# Nanobody edits against lambda protein D

The target is bacteriophage lambda head decoration protein D.

Target sequence: MRRQKITVTTAADGSATVYSPRLSGKIHSIHYVKGDYVDGVDFAITAEATGENLWTEANVNASAVRYPRVPTHSPAGAAALYAAGGTGVLASPGLANDRVKIVLAQGGASKTGTFHVLVD

Starting nanobody, numbered sequentially rather than by an antibody scheme: EVQLVESGGGVVQPGGSLRLSCAASGFTFSFYWMEWVRQAPGKGPEWVSSIGQDGKTILYADSVKGRFTISRDNSKNTLYLQMNSLRPEDTALYYCARGKAGAGYGGRGSYDYSSQGTLVTVSS

A model of the two together, with the target as the first chain:
């Protein structure tokens, strides 16, 4: 498991867009460390090349951890379930020589926070 | 306040085309996956199409692939659905929806806000 640290410093308008280095593997978790951002931060975290959502959240007031998961399917495209009518079988999103893109807004002027992307 | 307002519905003959628009306000449009969903009379909602935040990831239900095109313009906060080669079974109330915030793959009809809908009727 590797940890990729991504430091995000906002512009005067409270916004930022940053990219990780290129990564390959399955995303285990994303850890947000608020740093000195103001309350009410919005952010959207995606895989740059595929455009897949990894973590979007509005009005964030505290550090948080999320474990991004995606649905899986049978070979015929039906949702994979542990049991009939039950819980979906989920998987970790993958990166293949792709960058994590972080877009942040409402963070306050010239404030800094950190994201740690854990990749298997 | 999140608002989604759609337009462009109407009556069209089979084989015809319509273009739906959905104007978004009250949230940062570019941060969210967007969805088109439809509901035929007497049936439950059917997911139609999804588009990712920057327009790079696009998904379609098998029933509309090759006929419908989803797009978005983040500078105008607007979502579009171009519907071509329309069939009677495409008759439904069409509404746009904002994909749920959260950690993970969205799309395929996972949403937290929706418009009221615009009726599309395909009949001869």
């Amino acid at each position: 498991m590797r940890r990729q640290k991504i430091t995000v410093t906002t512009a005067a308008d409270g916004s930022a867009t940053v990219y990780s280095p290129r990564l390959s593997g399955k995303i285990h978790s994303i850890h947000y460390v608020k740093g000195d951002y103001v309350d009410g931060v919005d952010f959207a975290i995606t895989a740059e090349a595929t455009g897949e959502n990894l973590w979007t959240e509005a009005n964030v007031n505290a550090s948080a951890v999320r474990y991004p998961r995606v649905p899986t399917h049978s070979p015929a495209g039906a949702a994979a379930l542990y049991a009939a009518g039950g819980t979906g079988v989920l998987a970790s999103p993958g990166l293949a020589n792709d960058r994590v893109k972080i877009v942040l807004a409402q963070g306050g002027a010239s404030k800094t926070g950190t994201f740690h992307v854990l990749v298997d | 306040e999140v608002q989604l307002v759609e337009s462009g519905g109407g009556v069209v003959q089979p084989g015809g085309s319509l273009r739906l628009s959905c104007a978004a306000s009250g949230f940062t449009f570019s941060f969210y996956w967007m969805e088109w969903v439809r509901q035929a009379p007497g049936k439950g909602p059917e997911w139609v199409s999804s588009i990712g935040q920057d327009g790079k990831t696009i998904l379609y239900a098998d029933s509309v692939k090759g006929r419908f095109t989803i797009s978005r313009d983040n500078s105008k906060n607007t979502l579009y659905l171009q519907m071509n080669s329309l069939r009677p079974e495409d008759t439904a109330l069409y509404y746009c929806a904002r994909g749920k915030a959260g950690a993970g793959y969205g799309g395929r009809g996972s949403y937290d806000y929706s418009s009221q809908g615009t009726l599309v009727t395909v009949s001869s």

The structures and binding effects below are computed, so treat them as plausible estimates rather than measurements.

## 1. Mutant F31P, K56N

Problem: How do F31P in the binder's CDR1 loop and K56N in CDR2 affect binding?

Solution: Predicted binding is greatly reduced, with no reliable pose. Binder Phe31 originally rests against target strand residues Asp42, Phe43, Ala44, Val103, Leu104 and Ala105, and its backbone hydrogen-bonds to target Thr56. Proline probably cannot fill this patch, and asparagine may miss binder Lys56's bond to the target's Glu48 backbone.

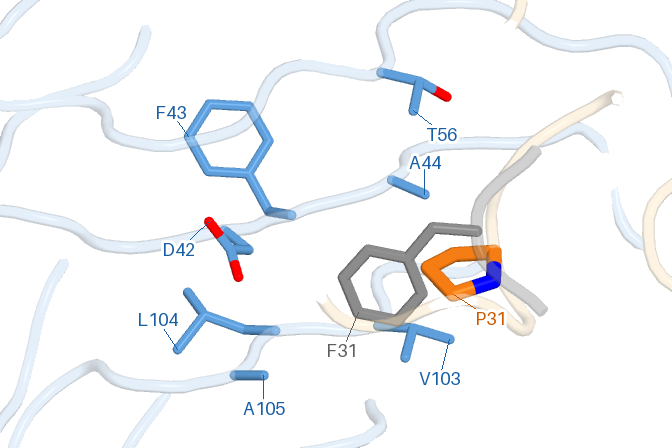
F31P, old side chain gray and new orange, with target residues including Phe43, Thr56 and Val103 in blue. These views use one predicted model apiece and draw its polar contacts as dashes; the text follows the consensus of the predictions, so the two can differ.

## 2. Mutant F31M, A101F

Problem: What happens with F31M plus A101F in CDR3?

Solution: The predicted effect is strongly negative, leaving the binder's placement uncertain. Methionine is hydrophobic but lacks Phe31's flat ring, while binder Ala101, which only grazes target Thr56, becomes much bulkier. Either edit could be responsible.

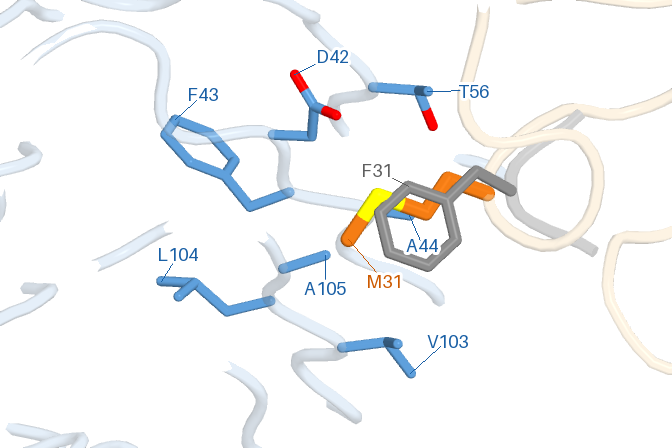
F31M with target Phe43, Ala44 and Val103.

## 3. Mutant F31P, A101S, G104S

Problem: How does F31P fare alongside A101S and G104S?

Solution: Predicted binding drops sharply, and no dependable complex emerges. Besides removing the ring, this mutant alters binder Gly104, whose backbone pairs with target Leu54 and may need glycine's flexibility.

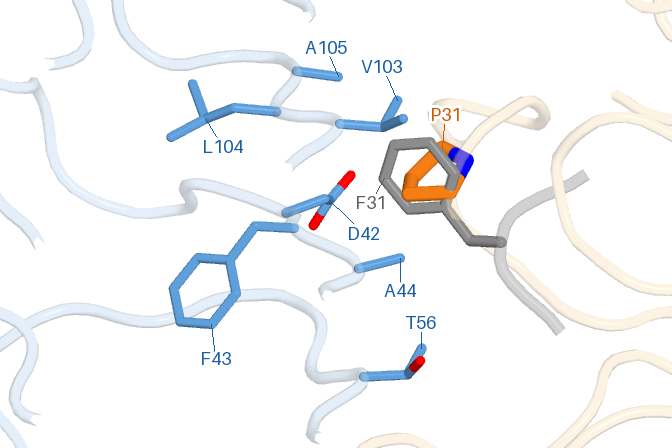
F31P with target Asp42, Phe43 and Leu104.

## 4. Mutant Y32L, G102L, A103L

Problem: What do three loop leucines, Y32L, G102L and A103L, do?

Solution: They are predicted to boost binding, and this becomes the parent sequence. In a shifted pose, binder Leu32 reaches target Glu57 and Ala58 as well as Thr56. Binder Leu102 trades backbone bonds with target Asn53 and Thr56 for one with Arg69, and covers target Trp55 and Arg66, formerly met by binder Ala103. Binder Leu103 lies against target Arg69.

Elsewhere, binder Thr28 gains hydrogen bonds to target Asp42, while binder Phe31, Gln53 and Lys56 lose bonds. New hydrophobic packing may outweigh these losses, but no single edit can be credited.

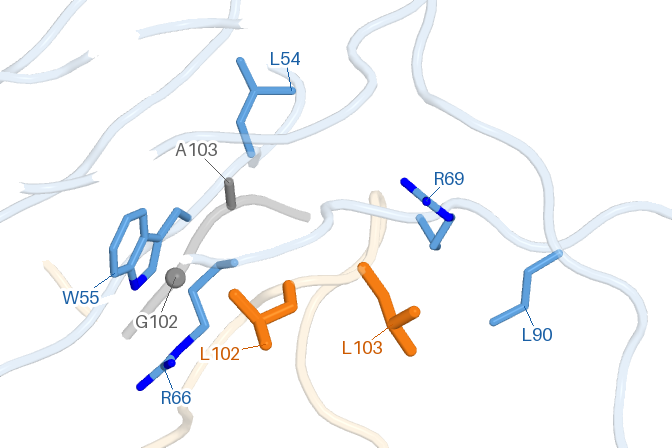
A103L and G102L with target Trp55, Arg66 and Arg69, the old binder overlaid on the new pose.

## 5. Mutant W33S, R98Y, G104L

Problem: What follows from W33S in CDR1, R98Y at the base of CDR3, and G104L?

Solution: Predicted binding is reduced. Binder Tyr98 still touches target Ala58 but loses arginine's hydrogen bonds to that residue's backbone and to Asn59. Binder Leu104 gives up glycine's backbone bond with target Arg69. Position 33 skims target Asn53 either way, so the lost bonds seem the likelier cause.

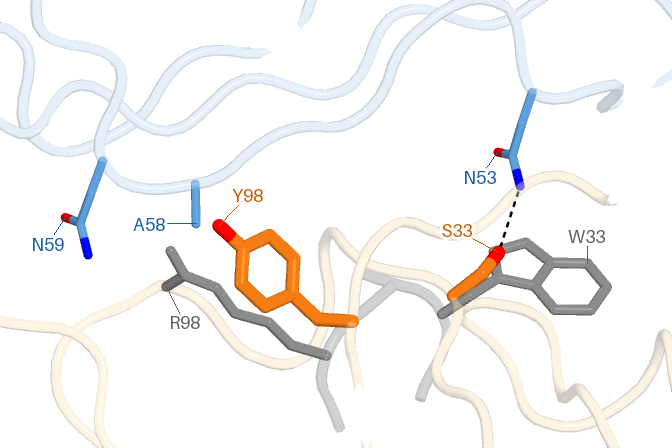
R98Y and W33S with target Asn53, Ala58 and Asn59.

## 6. Mutant W33A, R98N

Problem: How do the smaller side chains of W33A and R98N perform?

Solution: They are predicted to diminish binding severely, with no trustworthy pose. Asparagine is probably too short to reproduce binder Arg98's bonds to target Ala58 and Asn59, though removing the binder's Trp33 ring may contribute.

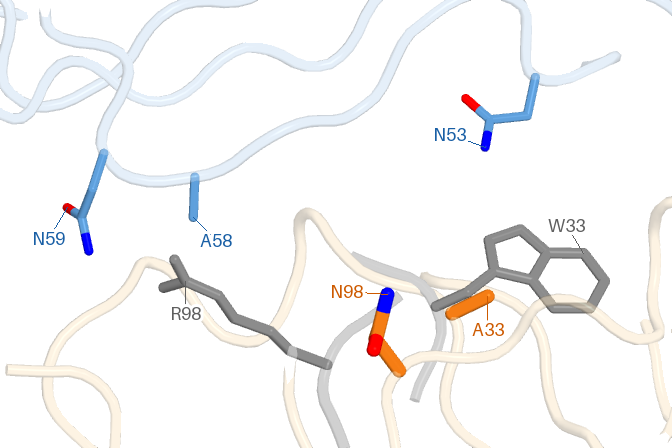
R98N and W33A with target Asn53, Ala58 and Asn59.

## 7. Mutant W33Y, Y105D

Problem: What is the effect of W33Y with Y105D in CDR3?

Solution: Predicted binding is essentially unchanged, so the parent sequence stays. Binder Tyr33 loses a marginal contact with target Asn53, and Asp105 meets target Pro71 as tyrosine did. That contact apparently needs no aromatic ring.

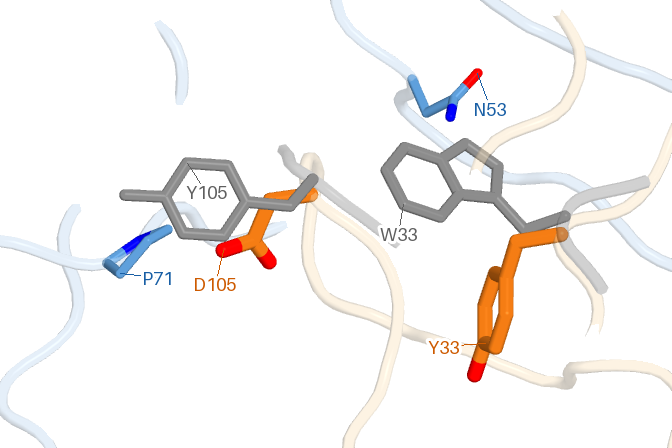
Y105D and W33Y with target Asn53 and Pro71.

## 8. Mutant W33I, L103A

Problem: What comes of pairing W33I with L103A?

Solution: The predicted effect is positive, and both edits carry forward. Binder Ala103 keeps leucine's contact with target Arg69, adds Pro68 and pairs with the Leu54 backbone. The backbones of binder Ala101 and Gly104 gain bonds to target Thr56 and Asn53, respectively. Alanine may let the loop settle closer, although Ile33, which like tryptophan only brushes target Asn53, could also contribute.

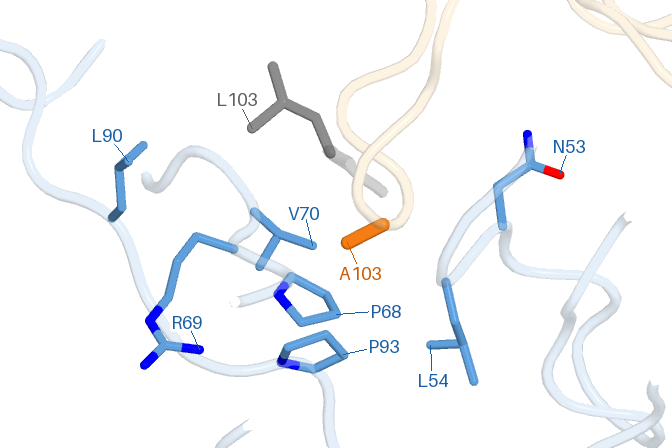
L103A with target Leu54, Pro68 and Arg69.

## 9. Mutant A101H, G104T, Y105V

Problem: How does binding respond to A101H, G104T and Y105V, all in CDR3?

Solution: Predicted binding falls steeply, and the pose becomes unreliable. In the parent sequence, binder Ala101 and Gly104 pair with the backbones of target Thr56 and Asn53, while Tyr105 touches target Pro71. Larger or branched side chains may disturb this close approach.

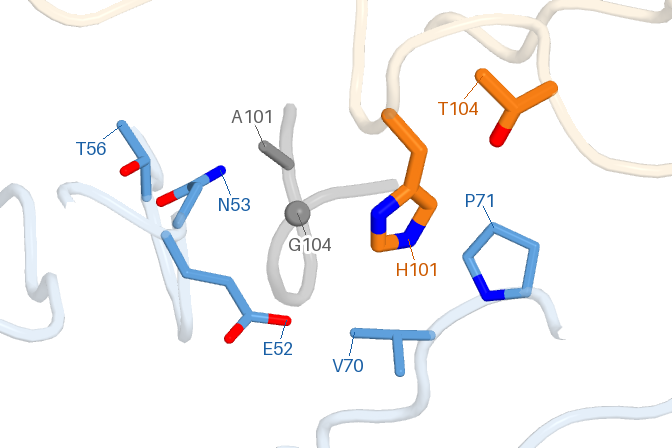
A101H and G104T with target Asn53, Thr56 and Pro71.

## 10. Mutant Q53H, L102G, A103G

Problem: What if Q53H in CDR2 accompanies L102G and A103G?

Solution: The predicted effect is large and negative, with no convincing pose. The edits put at risk binder Gln53's hydrogen bond to target Asn53 and the CDR3 packing against target Trp55, Arg66, Pro68 and Arg69. Consecutive glycines may also leave the loop too flexible.

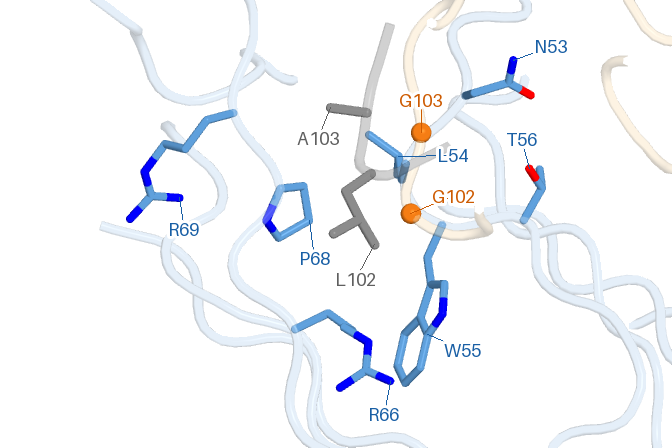
A103G and L102G with target Trp55, Arg66 and Pro68, the mutant overlaid on the parent sequence's pose.

## 11. Mutant Q53S, K100H

Problem: What do Q53S and the CDR3 edit K100H change?

Solution: Predicted binding is much reduced. Binder Ser53 loses glutamine's hydrogen bond to target Asn53. Binder His100 only grazes target Thr56 and Glu57, where lysine formed a salt bridge with Glu57. These losses presumably outweigh any relief of repulsion from target Arg66.

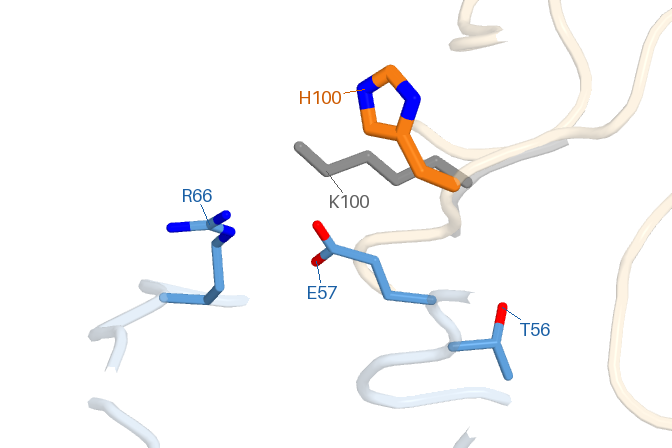
K100H with target Thr56, Glu57 and Arg66.

## 12. Mutant T28N, F31M

Problem: How do T28N and F31M, both in CDR1, fare?

Solution: They are predicted to diminish binding greatly, leaving the pose unresolved. Binder Thr28 hydrogen-bonds to target Asp42 in the parent sequence, at the patch covered by binder Phe31. Methionine again seems a poor substitute for the ring, though it is not tested alone.

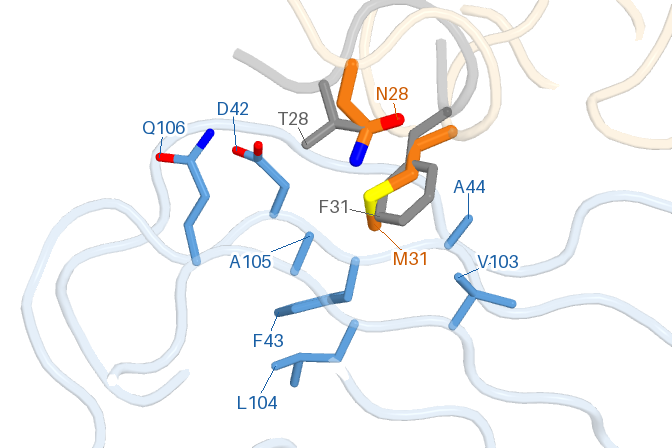
F31M and T28N with target Asp42, Phe43 and Ala105.

## 13. Mutant L32Y, K100Y, A103G

Problem: What results from L32Y, K100Y and A103G together?

Solution: The predicted effect is strongly negative, and the binder cannot be placed reliably. Tyrosine cannot form binder Lys100's salt bridge and may fit target Thr56, Glu57 and Ala58 less well than binder Leu32. Glycine also removes binder Ala103's methyl group near target Pro68.

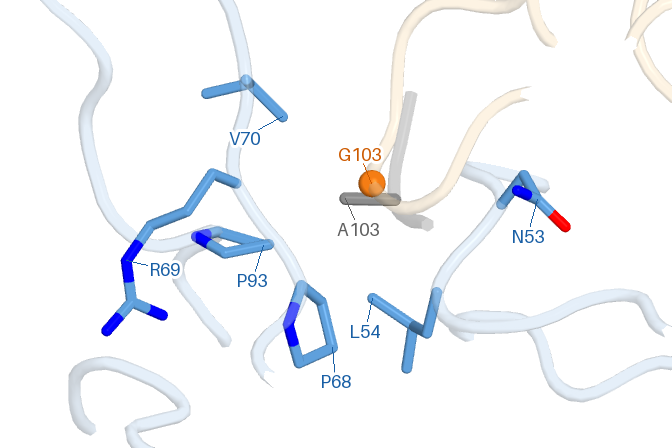
A103G with target Leu54, Pro68 and Arg69.

## 14. Mutant T57Y, L102G

Problem: What happens when T57Y in CDR2 joins L102G?

Solution: Predicted binding is improved, and both edits enter the parent sequence. Binder Tyr57 lies against target loop residues Gly51 and Glu52, where threonine had no lasting contact. Binder Gly102 exchanges leucine's packing against target Trp55 and Arg66 for backbone bonds to Asn53 and Thr56.

The pose shifts: binder Phe31 and Lys56 regain their hydrogen bonds, while Thr28 loses those to target Asp42. The added ring and the backbone pairing may both help.

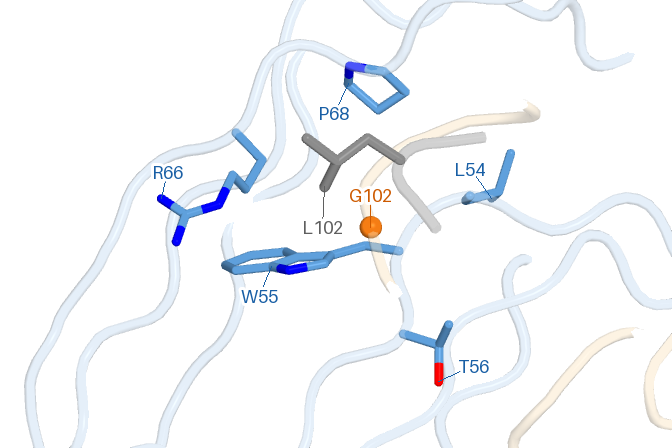
L102G with target Trp55, Thr56 and Arg66.

## 15. Mutant F31I, A103L

Problem: How do the aliphatic edits F31I and A103L affect binding?

Solution: Predicted binding is sharply reduced. In a shifted pose, binder Ile31 retains target Asp42, Phe43 and Val103 but loses Ala44, Leu104, Ala105 and the Thr56 bond. Binder Leu103 loses alanine's contacts with target Trp55, Arg66, Pro68 and Arg69. Shape appears to matter beyond hydrophobicity.

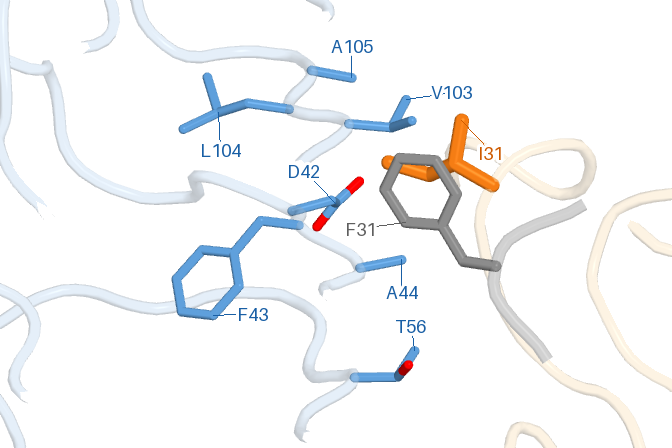
F31I with target Phe43, Ala44, Val103 and Ala105.

## 16. Mutant I33L, G102P

Problem: What is the effect of I33L with G102P?

Solution: The pair is predicted to diminish binding heavily, with no credible pose. Proline lacks an amide hydrogen and restricts the backbone, so it probably disrupts binder Gly102's bonds to target Asn53 and Thr56. Leucine may also alter binder Ile33's packing against target Asn53.

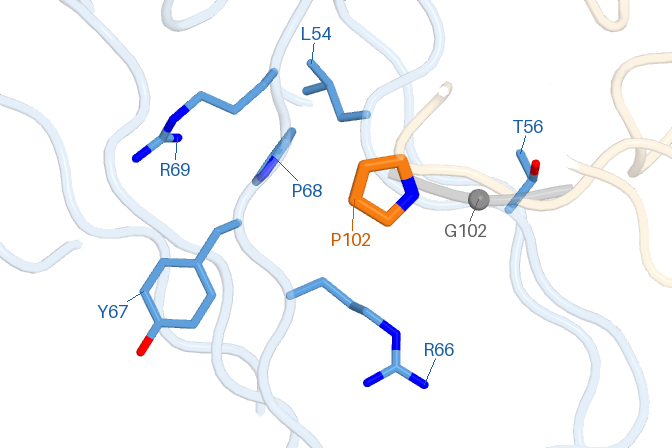
G102P with target Leu54, Thr56 and Arg66.

## What this target wants from a binder

Mutant 14 is the best overall, with predicted binding far better than the start. Its net edits are Y32L, W33I and T57Y.

Final sequence: EVQLVESGGGVVQPGGSLRLSCAASGFTFSFLIMEWVRQAPGKGPEWVSSIGQDGKYILYADSVKGRFTISRDNSKNTLYLQMNSLRPEDTALYYCARGKAGAGYGGRGSYDYSSQGTLVTVSS

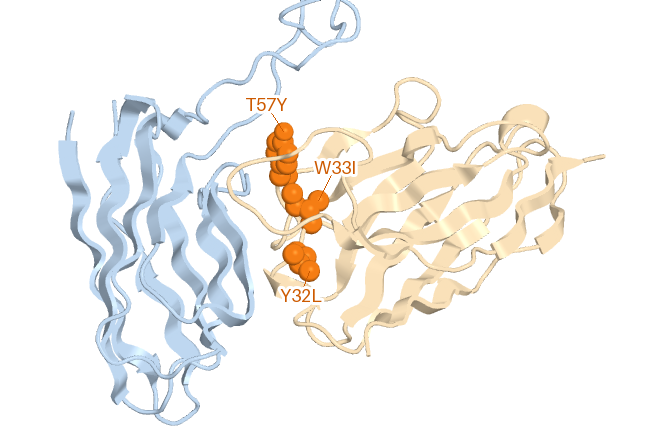
The final complex, target pale blue and binder pale orange, with side chains that differ from the start as orange spheres.

The predictions favor phenylalanine at binder position 31, spanning the target strands around Phe43 and Leu104. They also favor a compact Ala101, Gly102, Ala103, Gly104 stretch in CDR3, whose backbone bonds to target Asn53, Leu54, Thr56 and Arg69. Leucine at 102 is accommodated in a shifted pose.

Around this core, the favored binder has aliphatic residues at 32 and 33, hydrogen-bonding Gln53 and Lys56, and Tyr57 against target Gly51 and Glu52. It retains Arg98 and Lys100, which make polar contacts in the shifted pose.

The predictions discourage replacing binder Phe31, enlarging 101 or 104, or placing proline at 102 or glycine at 103. Because every mutant combines edits, these preferences for individual positions remain inferences.